# A nanobody against an Emcibacter PAS domain-containing protein

Target, a PAS domain-containing protein from Emcibacter: MFKSPVNLSDIESNVLKELFLYWCKIRGARSIPRRKDFRPIDVPHLLPYIAMVNVEQDTKKYQIRLVGTETAEVTGKSIIGQYLDDIPGMSKSVDRFDWVVKEKLPYLYHGRLSWSEKDFLEYDALGLPFSNDNFAVNIIMAGLVYSFPSETVCEETEASCLWERFGR

Starting nanobody (VHH): QVQLQESGGGLVQPGGSLRLSCAASGSILEIDDLGWYRQPPGKQREWVATIFNGVLTMYADSVKGRFAISRDNAKNTVYLQMNDLKPEDTAVYYCNADKDYPQSWGQGTQVTVSS

Here is the predicted structure of the unmutated complex.
């Protein structure tokens, strides 16, 4: 499920709430912050959960520049320097980033982790734009946290119900 | 757009060391990301190391513990110290800088590790 505009009350993860609040803080009165407004030393505890991509202005491709340690457990650290567009299973993520570039707004997404070997998990993704000229989106920061599906609690007598939701 | 010039490549024996330099045409303090990539013979260019946002160093798994990226802000220069070199480190090494708009690349310097 895709949401924009992003309201703090829509974010269930404490990590992503803090990341969104940090993004709001560093943008100040601007609509979106500049790349240089991001300071990793101010938020070292959030770095494990993020990725950052460059938006190539002429090709509109997304080159991966940073992958935090928790994010790397899902994406693989070897993807730094690669283009998101060239990674199998990332087409829906690319579509969401295309939307960010066009609309210049954050988004929140909840869905299945279908692009990973851990496809039995759900995840929340927070997409956050950055712009150096207040016009073009140059960087997208993605926050990623994953969880077990919250709707899958079944009674013991319906164990097949639980396995169908996780195993499919 | 900043201009980048690599130097320090050459032929070295396995187990040897080499230090690459990348001189920038302007101040590197305002550059968001500074890094090194390499292109092995017959392969695509691959990431080696980055100084992200001036403070966070990151390394590809294949070089971690053997390579060290650093910078000298006064000389506007980025370095790659390469220790315990292996034949698979043979590549053209490119300096990369990312600021505001199209990232900048140097012309590359050849590193050959051969006995």
């Amino acid at each position: 499920m895709f949401k924009s505009p992003v309201n703090l009350s829509d974010i269930e993860s404490n990590v992503l709430k803090e990341l969104f609040l940090y993004w709001c803080k560093i943008r100040g009165a601007r609509s979106i912050p500049r790349r240089k407004d991001f300071r990793p030393i101010d938020v070292p505890h959030l770095l494990p959960y993020i990725a950052m991509v460059n938006v190539e202005q002429d090709t509109k491709k997304y080159q991966i520049r940073l992958v935090g340690t928790e994010t790397a457990e899902v994406t693989g650290k070897s993807i730094i320097g690669q283009y998101l567009d060239d990674i199998p299973g990332m087409s829906k993520s690319v579509d969401r980033f295309d939307w960010v570039v066009k609309e210049k707004l954050p988004y929140l997404y909840h869905g299945r982790l279908s692009w990973s070997e851990k496809d039995f998990l759900e995840y929340d993704a927070l997409g956050l734009p950055f712009s150096n000229d207040n016009f073009a989106v140059n960087i997208i920061m993605a926050g990623l946290v994953y969880s077990f599906p919250s709707e899958t609690v079944c009674e013991e007598t319906e164990a097949s119900c639980l396995w169908e939701r996780f195993g499919r | 757009q900043v201009q980048l010039q690599e130097s320090g490549g050459g032929l070295v024996q396995p187990g040897g060391s080499l230090r690459l330099s990348c001189a920038a045409s302007g101040s590197i303090l305002e550059i968001d990301d500074l890094g090194w990539y390499r292109q092995p013979p017959g392969k695509q260019r691959e990431w080696v190391a980055t100084i992200f946002n001036g403070v966070l160093t990151m390394y590809a798994d294949s070089v971690k513990g053997r390579f060290a990226i650093s910078r000298d802000n006064a000389k506007n220069t980025v370095y790659l110290q390469m220790n315990d070199l292996k034949p698979e480190d043979t590549a053209v090494y490119y300096c990369n800088a990312d600021k505001d708009y199209p990232q900048s690349w140097g012309q590359g310097t050849q590193v050959t590790v051969s006995s």

The site spans the target's strand residues Met52, Asn54, Gln63, Arg65 and Leu66, its helical Arg35 and Pro40, and loop residues including Phe38, Ile80 and Gly81. Numbering is sequential along each chain and follows no antibody scheme. All structures and binding effects here are computed, not measured, and may be mistaken.

At the start, the nanobody's Asp33 forms salt bridges with both target arginines, and its Phe52 lies against Arg35, Phe38, Pro40, Met52 and Leu66. Tyr37, Asn96, Asp98 and Gln103 of the nanobody also hydrogen-bond to Arg65. Each mutant is compared with the working design, the best so far, and its mutations are kept only where stated.

## CDR2 and the CDR3 loop

The first mutant combines N53D in CDR2 with Y101G and P102K in CDR3, and the modelled interaction gets stronger. Asn53 hydrogen-bonds to the target's Arg35 and Phe38 backbone; aspartate gives up the backbone bond but forms a salt bridge with Arg35, still resting on Pro40. Gly101 grazes the target's Asn54, Asn138 and Ile139, whereas the tyrosine has no lasting contact, and neither residue at 102 has one. Charge pairing and a more flexible loop may both help, but their effects cannot be separated. This becomes the working design.

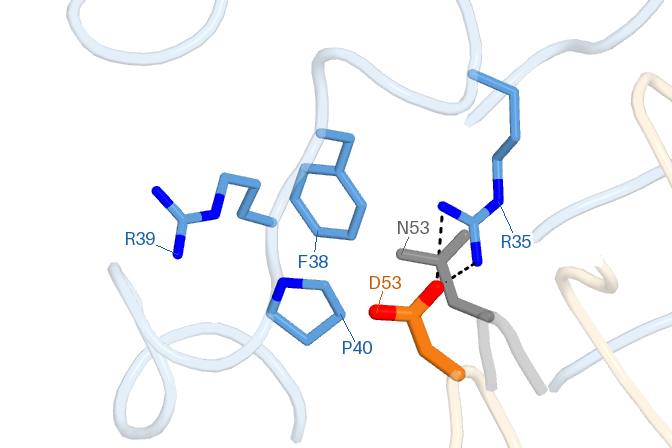
N53D beside target Arg35, Phe38, Arg39 and Pro40, with the old side chain gray, the new one orange and target residues blue. The close-ups each come from a single predicted structure, whose polar contacts are dashed; the text follows the consensus of the predictions, so the two can differ.

M58N, in CDR2, leaves the modelled interaction about the same. Methionine's packing against the target's Leu66 gives way to a hydrogen bond with Lys77, while the nanobody's Asp98 loses its salt bridge to Arg65. Gains and losses may cancel, and Met58 stays.

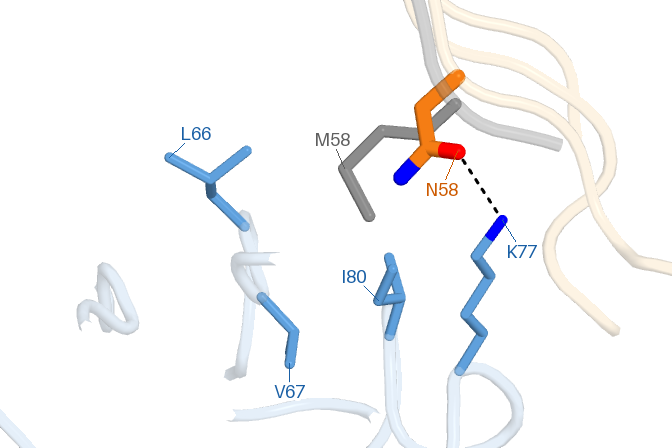
M58N with target Leu66, Val67, Lys77 and Ile80.

## Facing Arg65 and the Pro40 patch

With N96H in CDR3, the modelled interaction becomes much weaker. Asn96 hydrogen-bonds to the target's Arg65, whereas the histidine mutant has no reliable placement. A bulkier ring probably cannot reproduce the small amide's geometry.

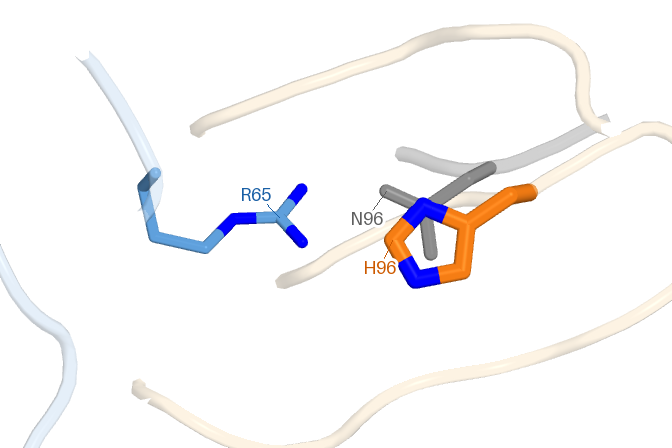
N96H with target Arg65.

Pairing F52E with N96H also makes the modelled interaction far weaker. Glutamate puts a charge where the nanobody's Phe52 covers the target's nonpolar Pro40, Met52 and Leu66, and the binding arrangement is uncertain. N96H is already damaging alone, so this says little about position 52.

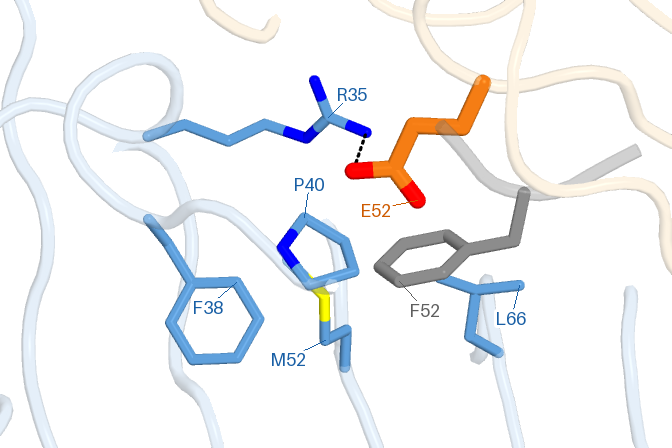
F52E with target Arg35, Phe38, Pro40, Met52 and Leu66.

D32W in CDR1, together with F52R, sharply weakens the modelled interaction. Both original residues lie against the target's Arg35, and no dependable complex emerges without them. Tryptophan removes a complementary charge and arginine brings a repelling one, so either could be responsible.

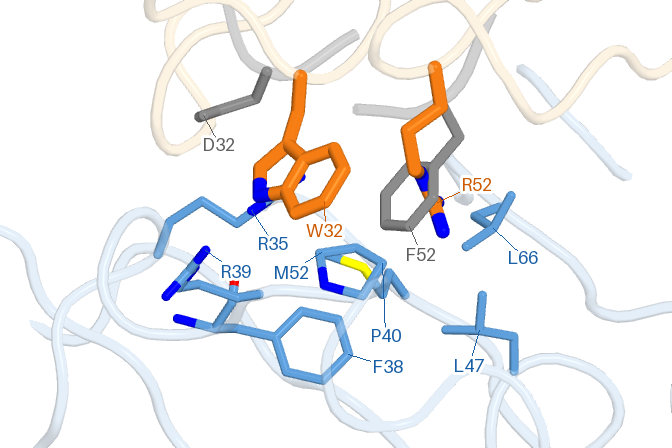
F52R and D32W laid onto the earlier design's pose, near target Arg35, Phe38, Pro40, Met52 and Leu66.

The modelled interaction gets stronger with V55I in CDR2 and D98G in CDR3. Isoleucine packs against the target's Pro40, which valine only brushes. Glycine surrenders Asp98's hydrogen bond to target Asn54 and salt bridge to Arg65. Elsewhere, the nanobody's Asp33 now packs against Arg65 and its Gln103 bonds to Tyr83, while hydrogen bonds from Tyr37 to Arg65 and from the Asp100 backbone to Asn138 disappear. Removing a side chain may let the neighbours settle better, though neither mutation is tested alone. Both enter the working design.

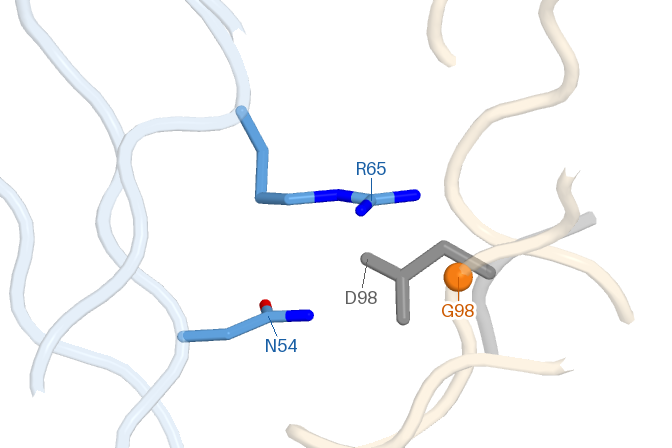
D98G with target Asn54 and Arg65.

## The CDR1 aspartates and other contacts across the site

Combining D32M with G101Y leaves the modelled interaction much weaker. The nanobody's Asp32 by now has a salt bridge to Arg35, which methionine cannot make, and tyrosine adds bulk where Gly101 skims the target's strands. The mutant's position is unresolved, so both explanations remain tentative.

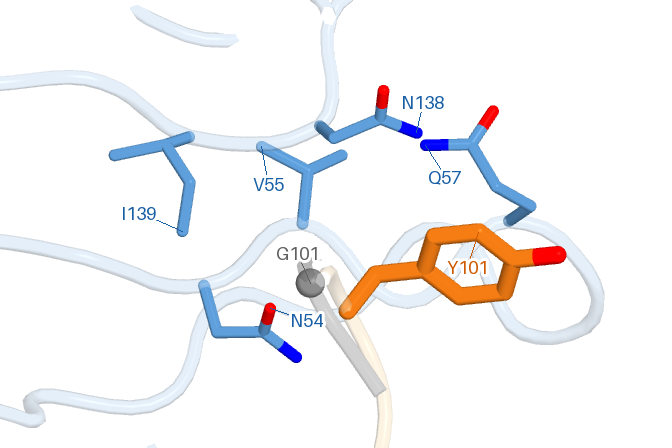
G101Y with target Asn54, Val55, Gln57, Asn138 and Ile139.

A mutant carrying D33F, F52G and D53S shows a far weaker modelled interaction. It strips out the acids paired with the target's Arg65 and Arg35, along with the ring covering Met52 and Leu66. No convincing docking remains, and the loss cannot be assigned to one mutation.

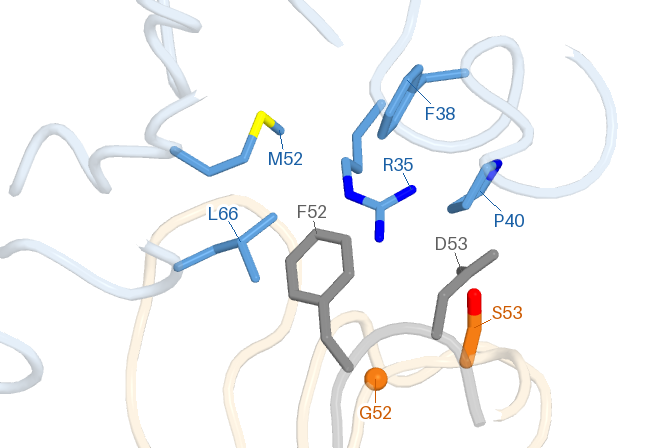
F52G and D53S laid onto the earlier design's pose, with target Arg35, Phe38, Pro40, Met52 and Leu66.

Under D33V and G101H, the modelled interaction again weakens greatly. Valine only grazes the target's Met52 and Arg65, without aspartate's salt bridge, while histidine packs against Asn138. The nanobody's Asp61 gains a salt bridge to Lys77, but Met58 leaves Leu66 and Gln103 loses Tyr83. The new peripheral contacts seem a poor exchange for the central ones.

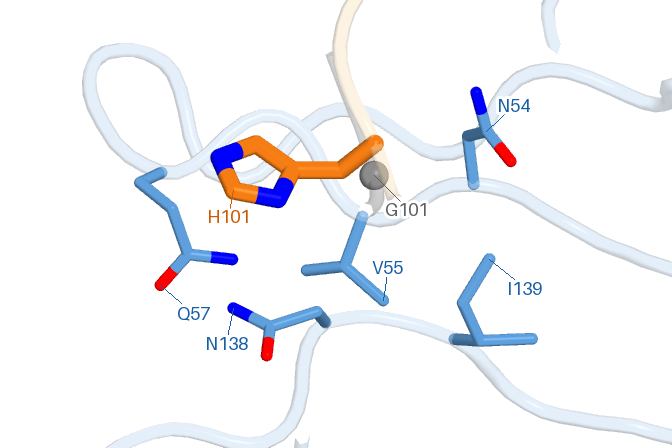
G101H with target Asn54, Val55, Gln57, Asn138 and Ile139.

M58N, repeated on this working design, leaves the modelled interaction essentially unchanged. Methionine here touches the target's Leu66 and Ile80, and asparagine retains only Ile80. That loss appears tolerable in this background, but brings no reason to adopt it.

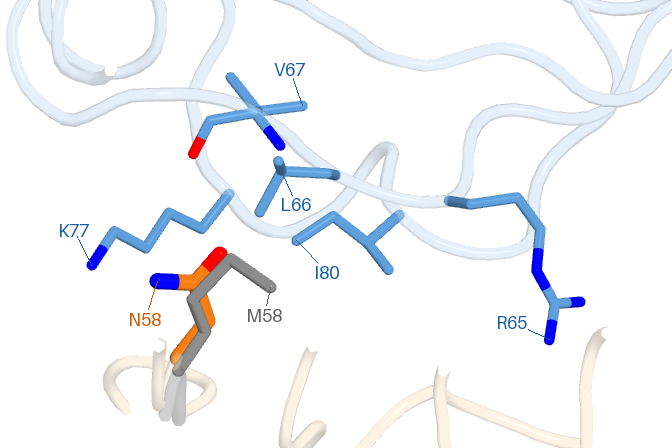
M58N with target Arg65, Leu66, Val67, Lys77 and Ile80.

G101Y and K102P restore the starting residues at these positions, and the modelled interaction gets much weaker. Neither holds a contact, whereas Gly101 and Lys102 lightly touch the target near Asn54. The nanobody's Gln103 loses its hydrogen bonds to Gln63 and Arg65, and Asp100 leaves Asn132, although Asp61 pairs with Lys77. This suggests that the two positions matter through loop shape, with proline's rigidity or tyrosine's bulk displacing useful neighbours.

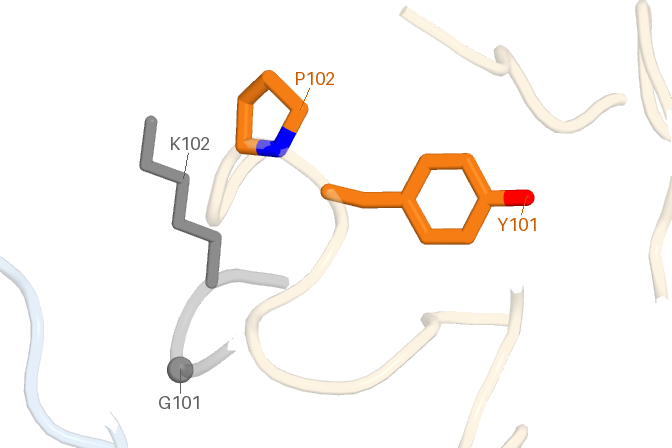
G101Y and K102P, with the old binder laid onto the new pose and no target residue close enough to draw.

## Around the two target arginines

N96R makes the modelled interaction far weaker. The hydrogen bond to the target's Arg65 is lost, and the nanobody adopts a different pose with Arg96 against target Asn7. A long, positive side chain probably suits neither the space nor the charge beside Arg65. As with histidine, a larger replacement fares badly.

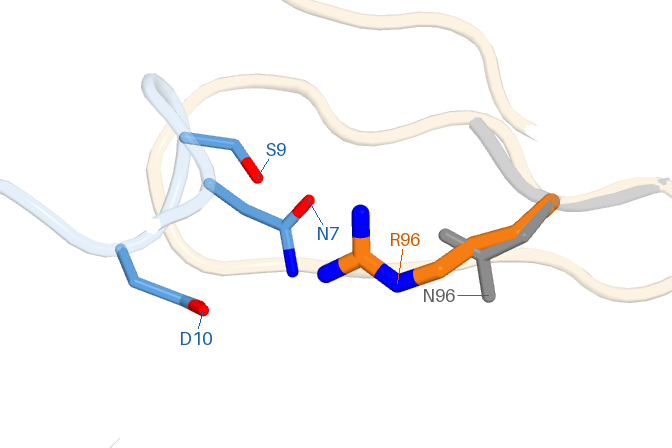
N96R near target Asn7, Ser9 and Asp10, with the old binder laid onto the new pose.

The modelled interaction gets weaker with D53E. Glutamate keeps both the salt bridge to the target's Arg35 and the packing on Pro40, and the nanobody's Tyr59 backbone and Asp61 even gain interactions with Lys77. The contacts do not explain the decline; the longer, more flexible acid may simply fit less well.

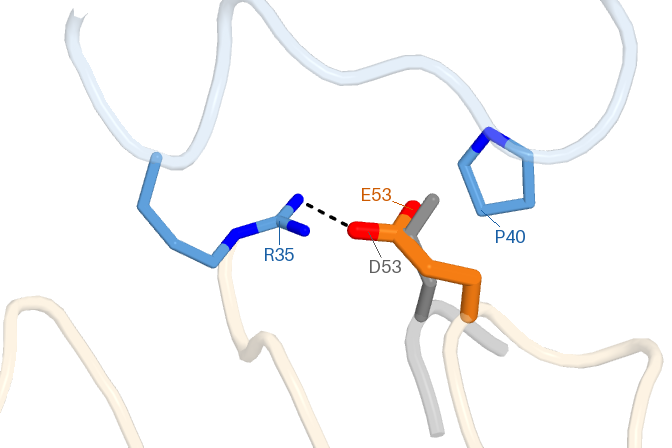
D53E with target Arg35 and Pro40.

D33G alone greatly weakens the modelled interaction. Glycine offers neither aspartate's packing nor its salt bridge to the target's Arg65, and the nanobody cannot be placed with confidence. This is direct evidence that Asp33 matters, probably by anchoring that arginine.

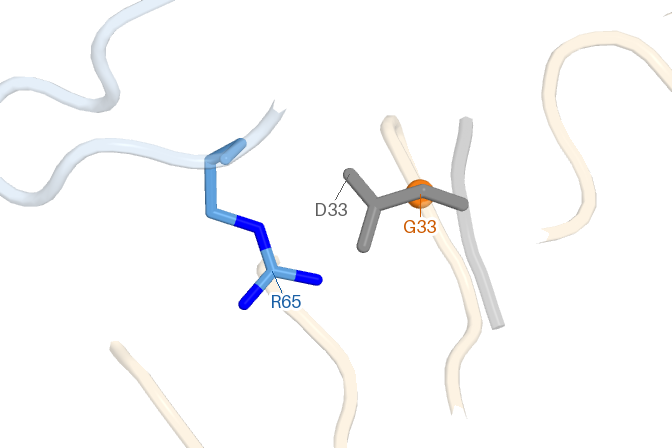
D33G with target Arg65.

With D33A, F52N and G98D together, the modelled interaction is much weaker. Alanine removes the acid facing the target's Arg65, asparagine replaces the ring on the nonpolar patch, and no trustworthy pose results. Restoring Asp98, once itself a partner of Arg65, does not make up for these changes.

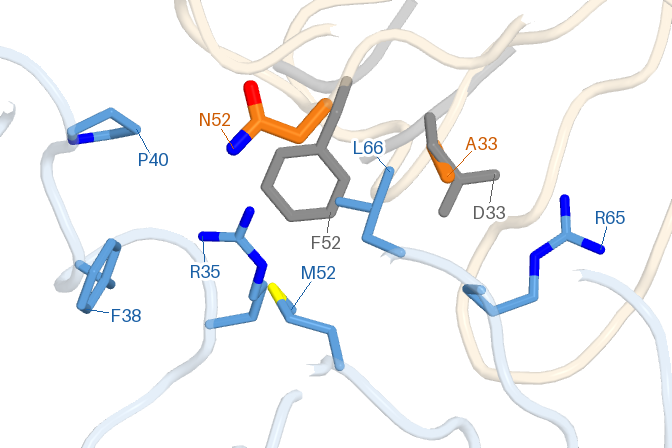
F52N and D33A with target Arg35, Phe38, Pro40, Met52, Arg65 and Leu66.

## The CDR2 flank and CDR3

I55T strengthens the modelled interaction. Isoleucine packs against the target's Pro40, yet threonine makes no persistent contact, so the contacts do not account for the gain. A small polar residue may suit this edge of the interface or the CDR2 turn. Thr55 joins the working design.

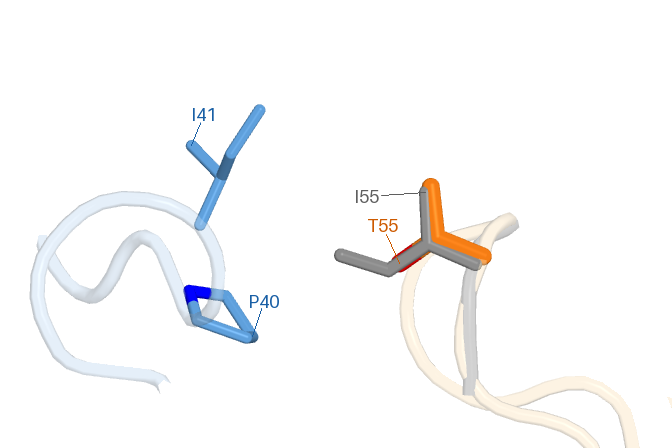
I55T with target Pro40 and Ile41.

When M58N is made alongside Thr55, the modelled interaction becomes far weaker. Methionine still packs against the target's Leu66 and Ile80, but the asparagine mutant finds no dependable pose. Since the same mutation is neutral in earlier backgrounds, its cost appears to depend on context. Perhaps Met58 matters more once nanobody position 55 no longer leans on Pro40.

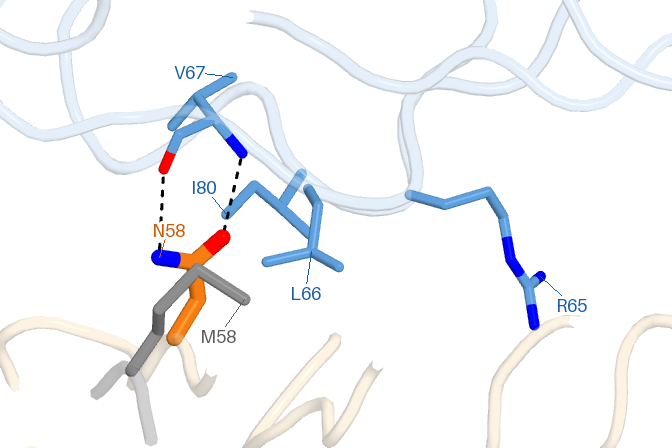
M58N with target Arg65, Leu66, Val67 and Ile80.

A97Q, G101F and K102H, all in CDR3, produce a much weaker modelled interaction. Ala97 just reaches the target's Arg65, while Gly101 and Lys102 brush its Asn54. The replacements add bulk or rings to this lightly contacting loop and leave the complex ill-defined. Crowding is plausible, but no single mutation is isolated.

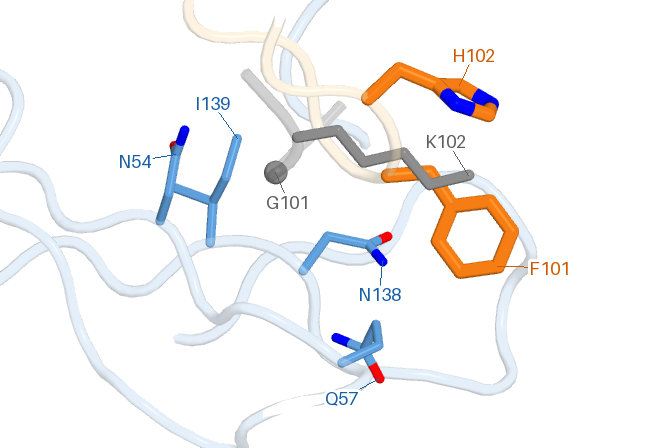
A97Q's companion mutations G101F and K102H laid onto the earlier design's pose, with target Asn54, Gln57, Asn138 and Ile139.

## What the target wants

The best design carries N53D, V55T, D98G, Y101G and P102K. Its modelled interaction is far stronger than the starting nanobody's, and its interface is predicted with confidence.

Final sequence: QVQLQESGGGLVQPGGSLRLSCAASGSILEIDDLGWYRQPPGKQREWVATIFDGTLTMYADSVKGRFAISRDNAKNTVYLQMNDLKPEDTAVYYCNAGKDGKQSWGQGTQVTVSS

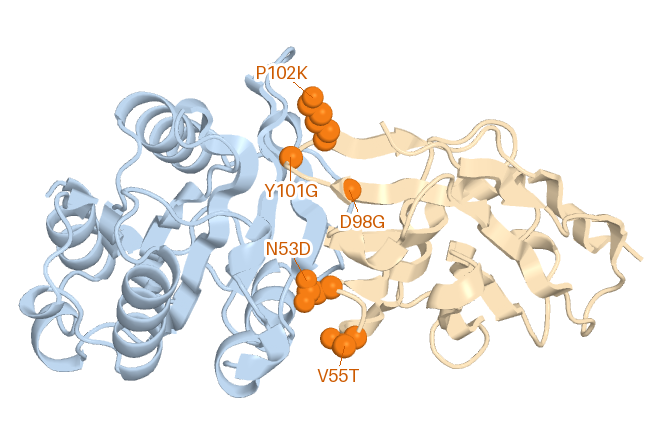
The final complex, with the target pale blue, the binder pale orange and side chains that differ from the start as orange spheres.

The predictions favor short acids facing the target's arginines: nanobody Asp32 and Asp53 for Arg35, and Asp33 for Arg65. A small neutral amide at 96 also serves Arg65, as does Gln103, which bonds to Gln63 and Tyr83 too. Single mutations support Asp33, Asn96 and aspartate over glutamate at 53; Asp32 is changed only in combination.

They also favor nonpolar cover, with nanobody Phe52 over Pro40, Met52 and Leu66, and Met58 over Leu66 and Ile80, though Phe52 is never tested alone. Framework Trp47 and Tyr37 rest against the target's loop from Ser78 to Gly81. Threonine is preferred to isoleucine at nanobody position 55, and the best CDR3 has glycines at 98 and 101 and lysine at 102, with Asp100 reaching target Asn132.

The changes to avoid are removing the acid at 33, enlarging 96 and placing asparagine at 58 alongside Thr55. Rings at 101 are suspect, though they always arrive with other mutations. Extra contacts with the target's Lys77 never accompany a predicted gain.